# Side-chain changes in an antibody Fv against a TonB C-terminal domain-containing protein

The target is a TonB C-terminal domain-containing protein from Betaproteobacteria.

Target sequence: MGRQLDEEAARRAEEQATRERSPSASSFRRARLFGRTDPNAQLVLYAEAWTRKIHFNTPFDTVRELVKQPHTQPIVTVAIRRDGSVESVTIVRSSGLPALDDAIRRIVHSQTPYLPFQPALAREFDVIEIRRTWHFDSAIRLY

Starting Fv, numbered sequentially along each chain: VH: QVQLQESGPGLVKPSETLSLTCTVSGFSVSDNSLHWVRQAPGKGLEWLGVIYFGVLTYYNTPFTSRLTISVDTSKNQFSLKLSSVTAADTAVYYCARQRHNLLKHWGQGTLVTVSS VL: EIVLTQSPDFQSVTPKEKVTITCRASQSVGTNLHWYQQKPDQSPKLLIKHASTLVSGIPSRFSGSGSGTDFTLTINSLEAEDAATYYCQQNKQMPLTFGQGTKLEIK

Co-folded model of the target and the binder:
């Protein structure tokens, strides 16, 4: 058994471990933005652009009759893949109106295509989870 | 009344930067998804990119290194800069407003010629 | 990227005839396929949205059909004012892409 072969194997294992210790976090990680602030400026920008699309592209008539009924302000998590597709819509806290909760799901899915992640986000994350409270005044606003 | 109007120099020299402005009325540049589309003489429409609600840009793949789209909220304008132009960049350039994911409102277009 | 291929590239047609233009997508776009008309020296104008829905103000002689990868624009009785170039466009994915166009001329 050659010592030279053992030393090469150890060097290759160390090099592979170094590469694995600094792999792209995006292959195994989800970003969660459960508020409006985060140290990752690119994540904040993506989420703000996303919420502005919902706000400005959804006619309030879509929900106007529904929100005349008593309801609460639901908390919703939308998980978006790096290609802009929707992974999931999770109603974390219901509005108290099943029809309004269903309308939220339809609104989110009807607004595709969403913008793909900027390169900096795409290198780090496979999915971004955006959690916002939905308010139904004269417009749909996400806080 | 929704309007978009392109403006800028009609002639640009090769290797220089093409710079265009779209002035809009009837809506705010920061509250909309706004696009640039071009059309070479006698050719089809080519999508260039979008500025998404004033905060995020996405550029078509061939243009990612040369194209910048930006807004000026105080003037209610958005702009295009395309660096290192060649004769292949000669085209009519349109700005367009997206409504409900559709390119609904278009400017009238402006011809830019890249020539020595 | 989704490539849209139109057929034919060019067609010279007689007024009052039926015209059919096709658009084939390189992968499914569902009904996220839209048709534009561009008259000479004008900007594009949306005709048909979501494959088959006629935009308000567009004459009923225009119709669209299809889903997935194969789409058709039909003009049932061509009028002289319909001389234009027609483009299909998809918004299923970014980047947005257009077909290469179909130019109709009047004989």
């Amino acid at each position: 058994m050659g010592r030279q072969l053992d030393e090469e194997a150890a060097r290759r294992a160390e090099e592979q471990a170094t590469r694995e210790r600094s792999p792209s976090a995006s292959s195994f990680r989800r970003a969660r933005l459960f508020g409006r602030t985060d140290p990752n400026a690119q994540l904040v920008l993506y989420a703000e652009a996303w919420t502005r699309k919902i706000h400005f592209n959804t006619p309030f008539d879509t929900v106007r009759e529904l929100v005349k009924q008593p309801h609460t302000q639901p908390i919703v998590t939308v998980a978006i893949r790096r290609d802009g597709s929707v992974e999931s819509v999770t109603i974390v806290r219901s509005s108290g109106l099943p029809a309004l909760d269903d309308a939220i799901r339809r609104i989110v899915h009807s607004q595709t295509p969403y913008l793909p992640f900027q390169p900096a986000l795409a290198r780090e994350f496979d999915v971004i989870e955006i959690r916002r409270t939905w308010h139904f005044d004269s417009a749909i606003r996400l806080y | 009344q929704v309007q978009l109007q392109e403006s800028g120099p009609g002639l640009v020299k090769p290797s220089e930067t093409l710079s265009l402005t779209c002035t809009v009325s009837g809506f705010s540049v920061s509250d909309n998804s706004l696009h640039w589309v071009r059309q070479a003489p006698g050719k089809g429409l080519e999508w260039l990119g979008v500025i998404y609600f004033g905060v995020l840009t996405y550029y078509n793949t061939p243009f990612t290194s040369r194209l910048t789209i930006s807004v000026d909220t105080s003037k209610n304008q958005f702009s295009l800069k395309l660096s290192s132009v060649t004769a292949a960049d000669t085209a009519v350039y349109y700005c367009a407003r997206q409504r409900h994911n559709l390119l609904k409102h278009w400017g009238q277009g402006t011809l830019v010629t890249v020539s020595s | 990227e989704i490539v849209l291929t139109q057929s034919p590239d060019f067609q010279s047609v007689t007024p009052k005839e039926k015209v059919t233009i096709t658009c084939r997508a390189s992968q499914s776009v569902g009904t996220n396929l839209h048709w534009y008309q561009q008259k000479p020296d004008q900007s594009p104008k949306l005709l048909i949205k979501h494959a088959s829905t006629l935009v308000s103000g567009i004459p009923s002689r225009f119709s669209g059909s299809g889903s997935g990868t194969d789409f058709t624009l039909t003009i049932n009785s061509l009028e002289a004012e319909d001389a234009a170039t027609y483009y299909c466009q998809q918004n299923k994915q970014m980047p947005l892409t257009f077909g290469q166009g179909t130019k109709l001329e009047i004989k």

All structures and binding effects described here, however plausible, are computed predictions and not measurements.

## Heavy-chain N101Y

The first variant carries heavy-chain N101Y, and the predicted verdict is a large loss. In the parent, this CDR-H3 asparagine hydrogen-bonds to target K53 and to the backbone of target Q111 and T112. With tyrosine, the Fv cannot be placed reliably on the target. The ring is probably too bulky for a site suited to a small amide, and N101 stays.

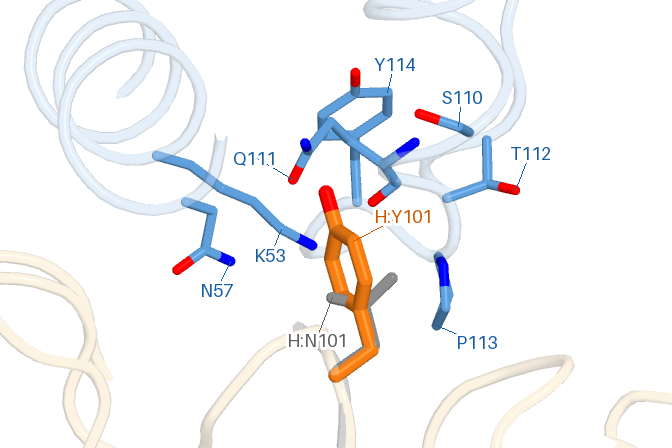
Heavy-chain N101Y laid onto the parent's pose, with the old side chain gray, the new one orange, and target residues including K53, Q111 and T112 blue. These views use one predicted model apiece and draw its polar contacts as dashes; a bond that most other predictions lack is treated as absent in the text.

## Heavy-chain F53D and H100T

Together, heavy-chain F53D and H100T are predicted to leave complex formation essentially unaffected. In CDR-H2, F53 lies against target R52, K53 and F56, whereas aspartate engages only R52, forming a salt bridge. In CDR-H3, threonine still hydrogen-bonds to target N57 but loses the histidine's contact with target P59. The new charge pair may offset the lost packing. Neither change is kept.

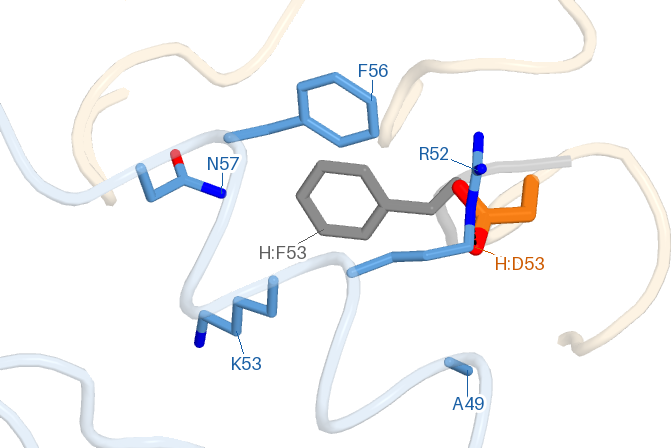
Heavy-chain F53D beside target R52, K53 and F56.

## Heavy-chain Y52H

Relative to the parent, heavy-chain Y52H weakens the modelled association. The CDR-H2 tyrosine rests against target A49, K53 and L115 and hydrogen-bonds to K53. Histidine retains only L115, suggesting that the smaller ring cannot span this patch. The parent stands.

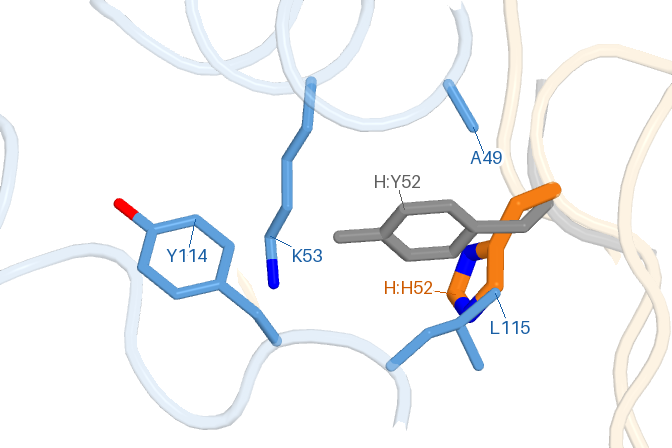
Heavy-chain Y52H with target A49, K53, Y114 and L115.

## Heavy-chain S30T and N101F

Under heavy-chain S30T and N101F, the interface is expected to become much weaker. In the parent, S30 of CDR-H1 makes a backbone hydrogen bond to target R52, but the variant yields no dependable structure for comparison. Phenylalanine cannot reproduce the side-chain hydrogen bonds of N101, and the resemblance to N101Y makes it the likelier cause, although S30T is not tested alone. Both are discarded.

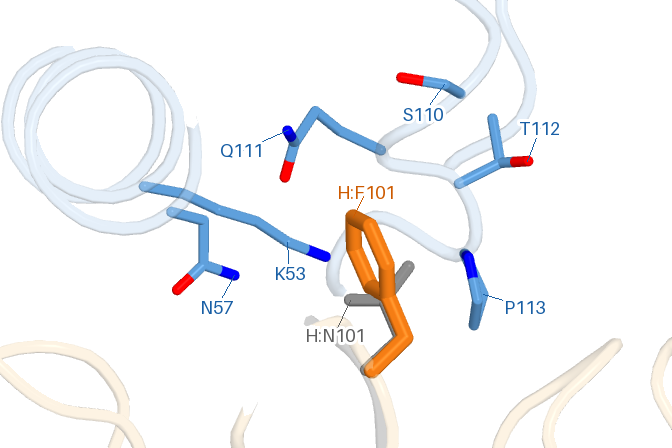
Heavy-chain N101F laid onto the parent's pose near target K53, Q111 and T112.

## Heavy-chain F53E and L56N

The variant with heavy-chain F53E and L56N is predicted to lose affinity sharply. The parent's L56, in CDR-H2, contacts target Y46, A49, L115 and Q118, a largely nonpolar surface ill suited to asparagine. The variant's own contacts are uncertain. Because an acid at heavy-chain position 53 is tolerated alongside H100T, suspicion falls on L56N, though glutamate may contribute. The pair is dropped.

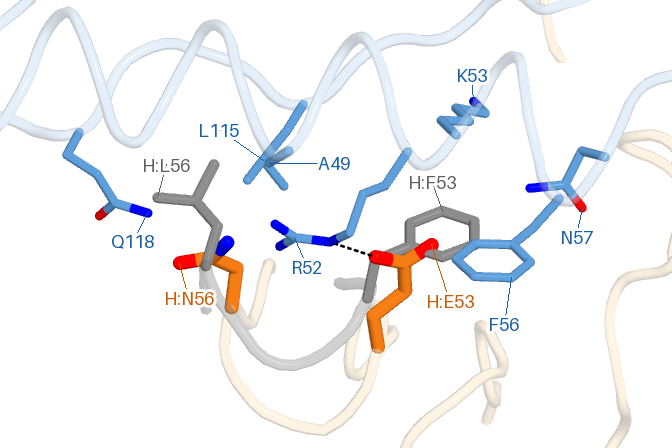
Heavy-chain L56N and F53E with target A49, R52, F56 and L115.

## Heavy-chain Y52W

Introducing heavy-chain Y52W is expected to raise binding greatly. Tryptophan keeps the packing against target A49, K53 and L115 and extends it to Y114. The tyrosine's hydrogen bond to K53 disappears, as does that between heavy-chain N101 and target Q111, so the broader ring apparently more than repays these losses. This variant becomes the parent.

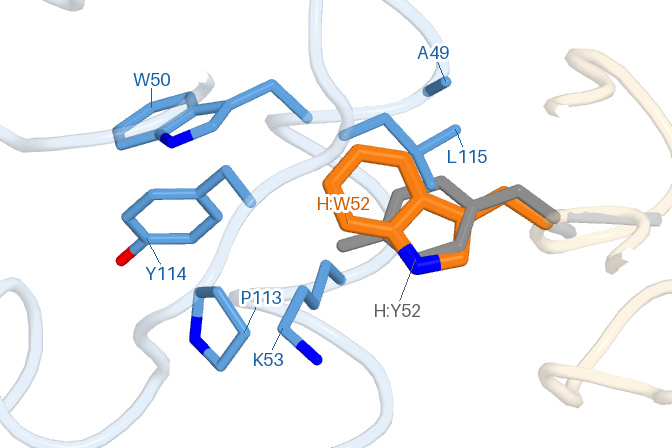
Heavy-chain Y52W among target A49, K53, Y114 and L115.

## Heavy-chain T57S

For heavy-chain T57S, the computed verdict is neutral. Both threonine and serine at this CDR-H2 position make a backbone hydrogen bond to target Q118, which presumably has little need of the threonine's methyl group. T57 is retained.

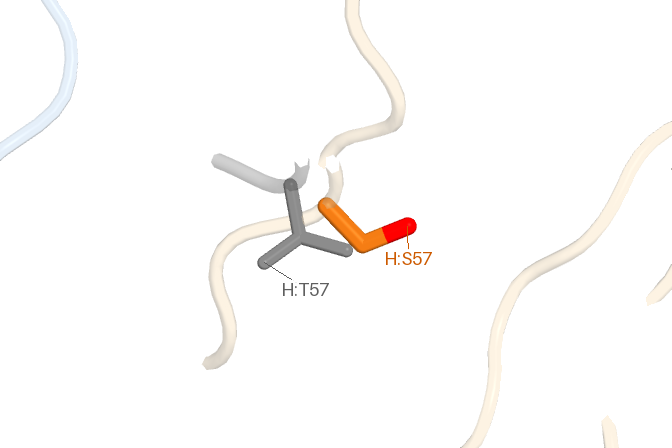
Heavy-chain T57S, with no target residue near enough to be drawn.

## Heavy-chain W52Y and T57S

Combining heavy-chain W52Y and T57S is predicted to disfavor complex formation. Here tyrosine holds only target L115, giving up A49, K53 and Y114, and serine has no lasting contact with the target. Since T57S alone is neutral, removal of the tryptophan is the probable cause. The parent keeps W52 and T57.

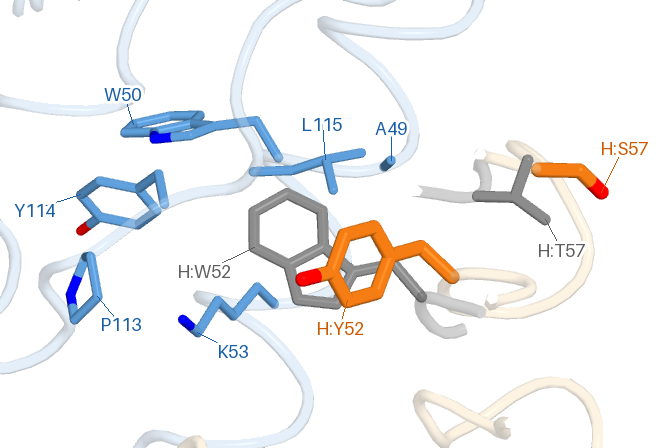
Heavy-chain W52Y and T57S with target A49, K53, Y114 and L115.

## Heavy-chain S33I and H100Y

Compared with the parent, heavy-chain S33I and H100Y strengthen the predicted association. Serine in CDR-H1 makes no persistent contact, but isoleucine reaches target K53. In CDR-H3, tyrosine preserves the histidine's contact with target P59 and adds packing and a backbone hydrogen bond at target N57. Heavy-chain F53 also gains target A49, and heavy-chain L56 gains target L45. Either larger side chain could improve the fit, and their contributions cannot be separated. Both pass into the new parent.

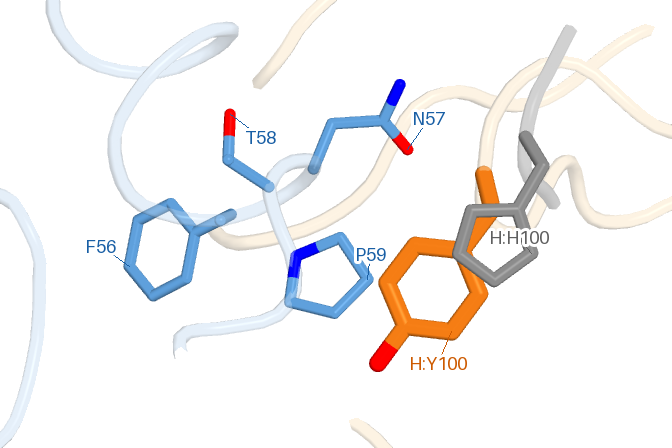
Heavy-chain H100Y beside target F56, N57, T58 and P59.

## Heavy-chain W52I

With heavy-chain W52I, the modelled interface becomes far weaker. Isoleucine touches target L115 but loses A49, K53 and Y114, and a new contact between heavy-chain Y58 and target L115 does not compensate. Hydrophobicity alone seems insufficient where a wide, flat ring fits. W52 stays.

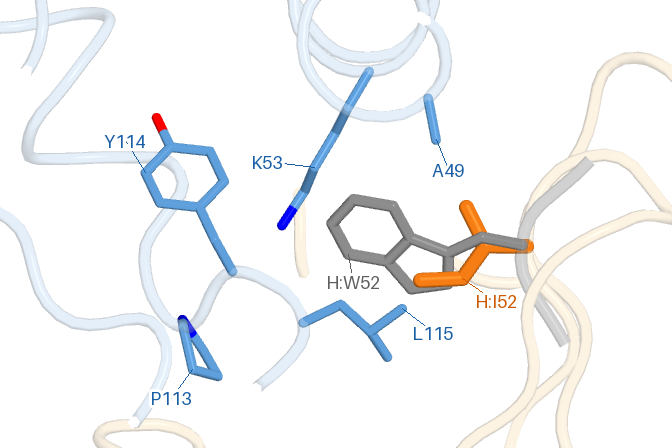
Heavy-chain W52I with target A49, K53, Y114 and L115.

## Light-chain K92D

The light-chain K92D variant is expected to keep roughly the parent's affinity. The CDR-L3 lysine only grazes target P113, while aspartate forms a salt bridge with target R19, outside the main site. Such a peripheral charge pair may barely repay the cost of shedding water. The change is not adopted.

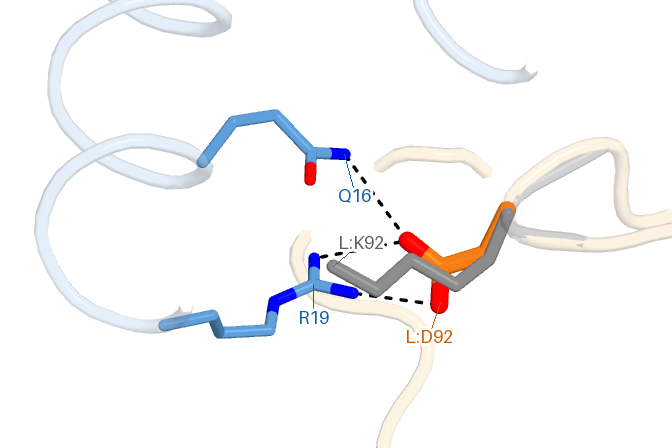
Light-chain K92D near target Q16 and R19, with the parent laid onto the variant's pose.

## Light-chain N91T and Q93L

Introducing light-chain N91T and Q93L leaves predicted binding about the same. In CDR-L3, either residue at position 91 merely brushes target T112 and P113. Position 93 skims target P113, with leucine adding a faint touch on target D83. These contacts are probably too marginal to matter, and the parent is unchanged.

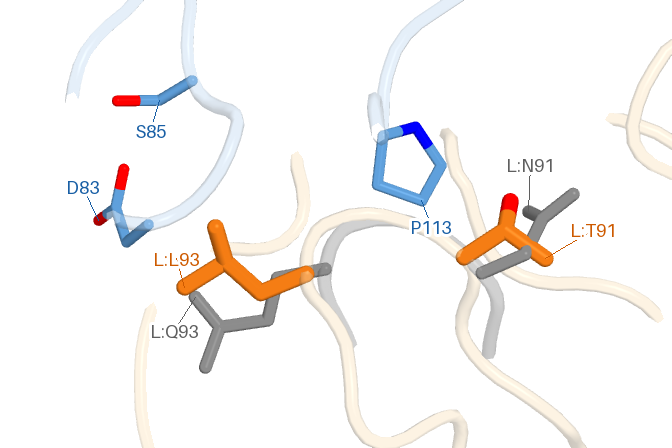
Light-chain N91T and Q93L with target D83, S85 and P113.

## Heavy-chain Y58D

Heavy-chain Y58D receives a neutral predicted verdict. Tyrosine and aspartate at this CDR-H2 position both lie against target P116, although light-chain M94 loses target L115 in the variant. The aromatic ring appears dispensable here, but Y58 remains in the parent.

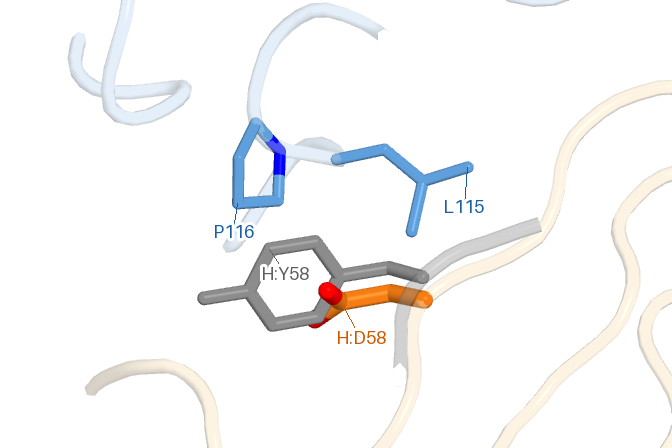
Heavy-chain Y58D beside target L115 and P116.

## Heavy-chain Q98L

Heavy-chain Q98L is predicted to favor complex formation. Glutamine and leucine at this CDR-H3 position both make only glancing contact with target K53 and N57. Heavy-chain Y58 gains target L115, but it also does so with W52I, so the contacts do not readily explain the result. Leucine might help support the loop's shape. The variant becomes the parent.

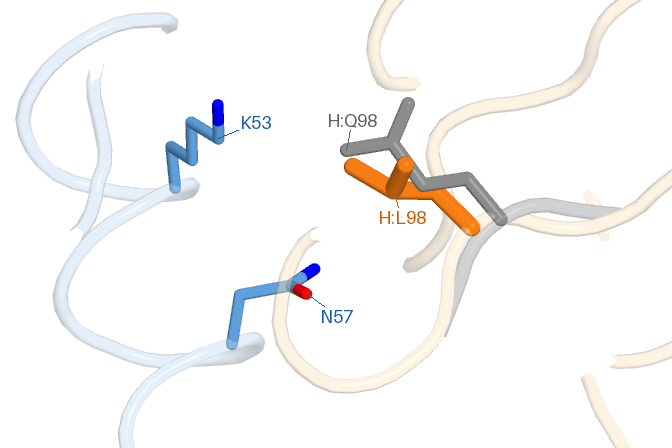
Heavy-chain Q98L near target K53 and N57.

## Light-chain Q93K and M94F

Relative to the parent, light-chain Q93K and M94F scarcely alter the computed association. Position 93 remains at the fringe of target P113. Methionine covers target P113, L115 and P116, and phenylalanine trades P116 for Y114, plausibly an even exchange of nonpolar surface. Neither change is carried forward.

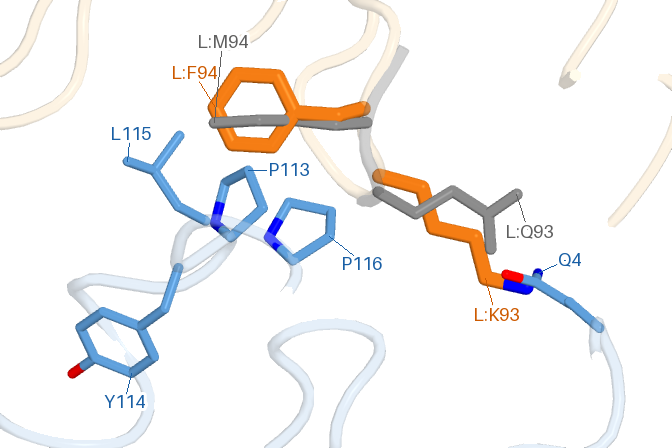
Light-chain M94F and Q93K with target P113, Y114, L115 and P116.

## Heavy-chain D31Y

Under heavy-chain D31Y, the interface is expected to be about as strong as before. The CDR-H1 aspartate forms a salt bridge with target R52 and contacts target F56, whereas tyrosine leans against both. Ring packing may substitute for the charge pair. D31 is kept.

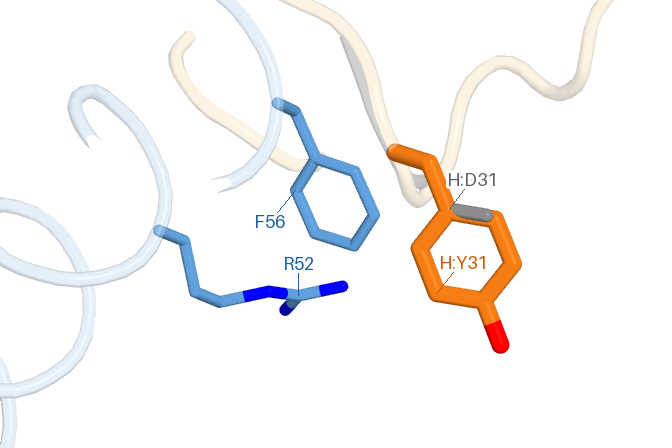
Heavy-chain D31Y beside target R52 and F56, with the parent laid onto the variant's pose.

## Heavy-chain S33I, Y52W, Q98L and H100Y together

The best design of the series carries these four changes and is predicted to bind far better than the starting Fv.

Its sequence: VH: QVQLQESGPGLVKPSETLSLTCTVSGFSVSDNILHWVRQAPGKGLEWLGVIWFGVLTYYNTPFTSRLTISVDTSKNQFSLKLSSVTAADTAVYYCARLRYNLLKHWGQGTLVTVSS VL: EIVLTQSPDFQSVTPKEKVTITCRASQSVGTNLHWYQQKPDQSPKLLIKHASTLVSGIPSRFSGSGSGTDFTLTINSLEAEDAATYYCQQNKQMPLTFGQGTKLEIK

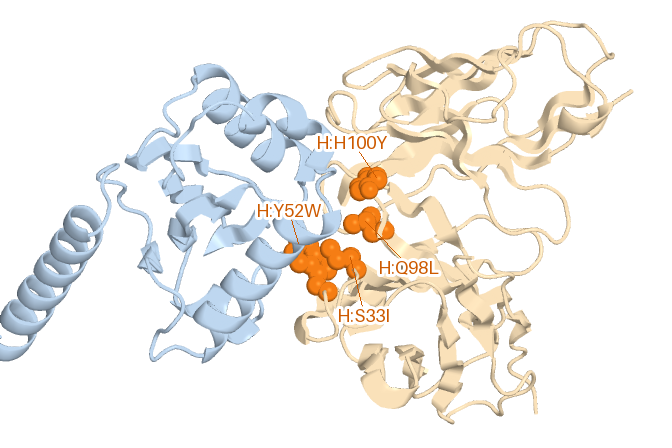
The whole complex, with the target pale blue, the Fv pale orange, and heavy-chain I33, W52, L98 and Y100 as orange spheres.

## What this target wants from a binder

The predictions favor broad packing across the target helix bearing A49 and K53 and the neighboring loop bearing Y114 and L115. Tryptophan at heavy-chain position 52 spans them best, ahead of tyrosine, histidine and isoleucine. Heavy-chain position 101 appears to need a small hydrogen-bonding side chain, such as asparagine, for target K53 and the backbone around target T112. Leucine is favored at heavy-chain position 98, for unclear reasons. Paired changes also support a nonpolar heavy-chain L56, and the combination of heavy-chain I33 and Y100 against target K53, N57 and P59.

Heavy-chain positions 31, 57 and 58 and light-chain positions 91 to 94 tolerate the substitutions tried, and variants with new salt bridges show no predicted gain. The predictions argue against shrinking heavy-chain W52, placing an aromatic ring at heavy-chain position 101, or making heavy-chain F53 and L56 polar together.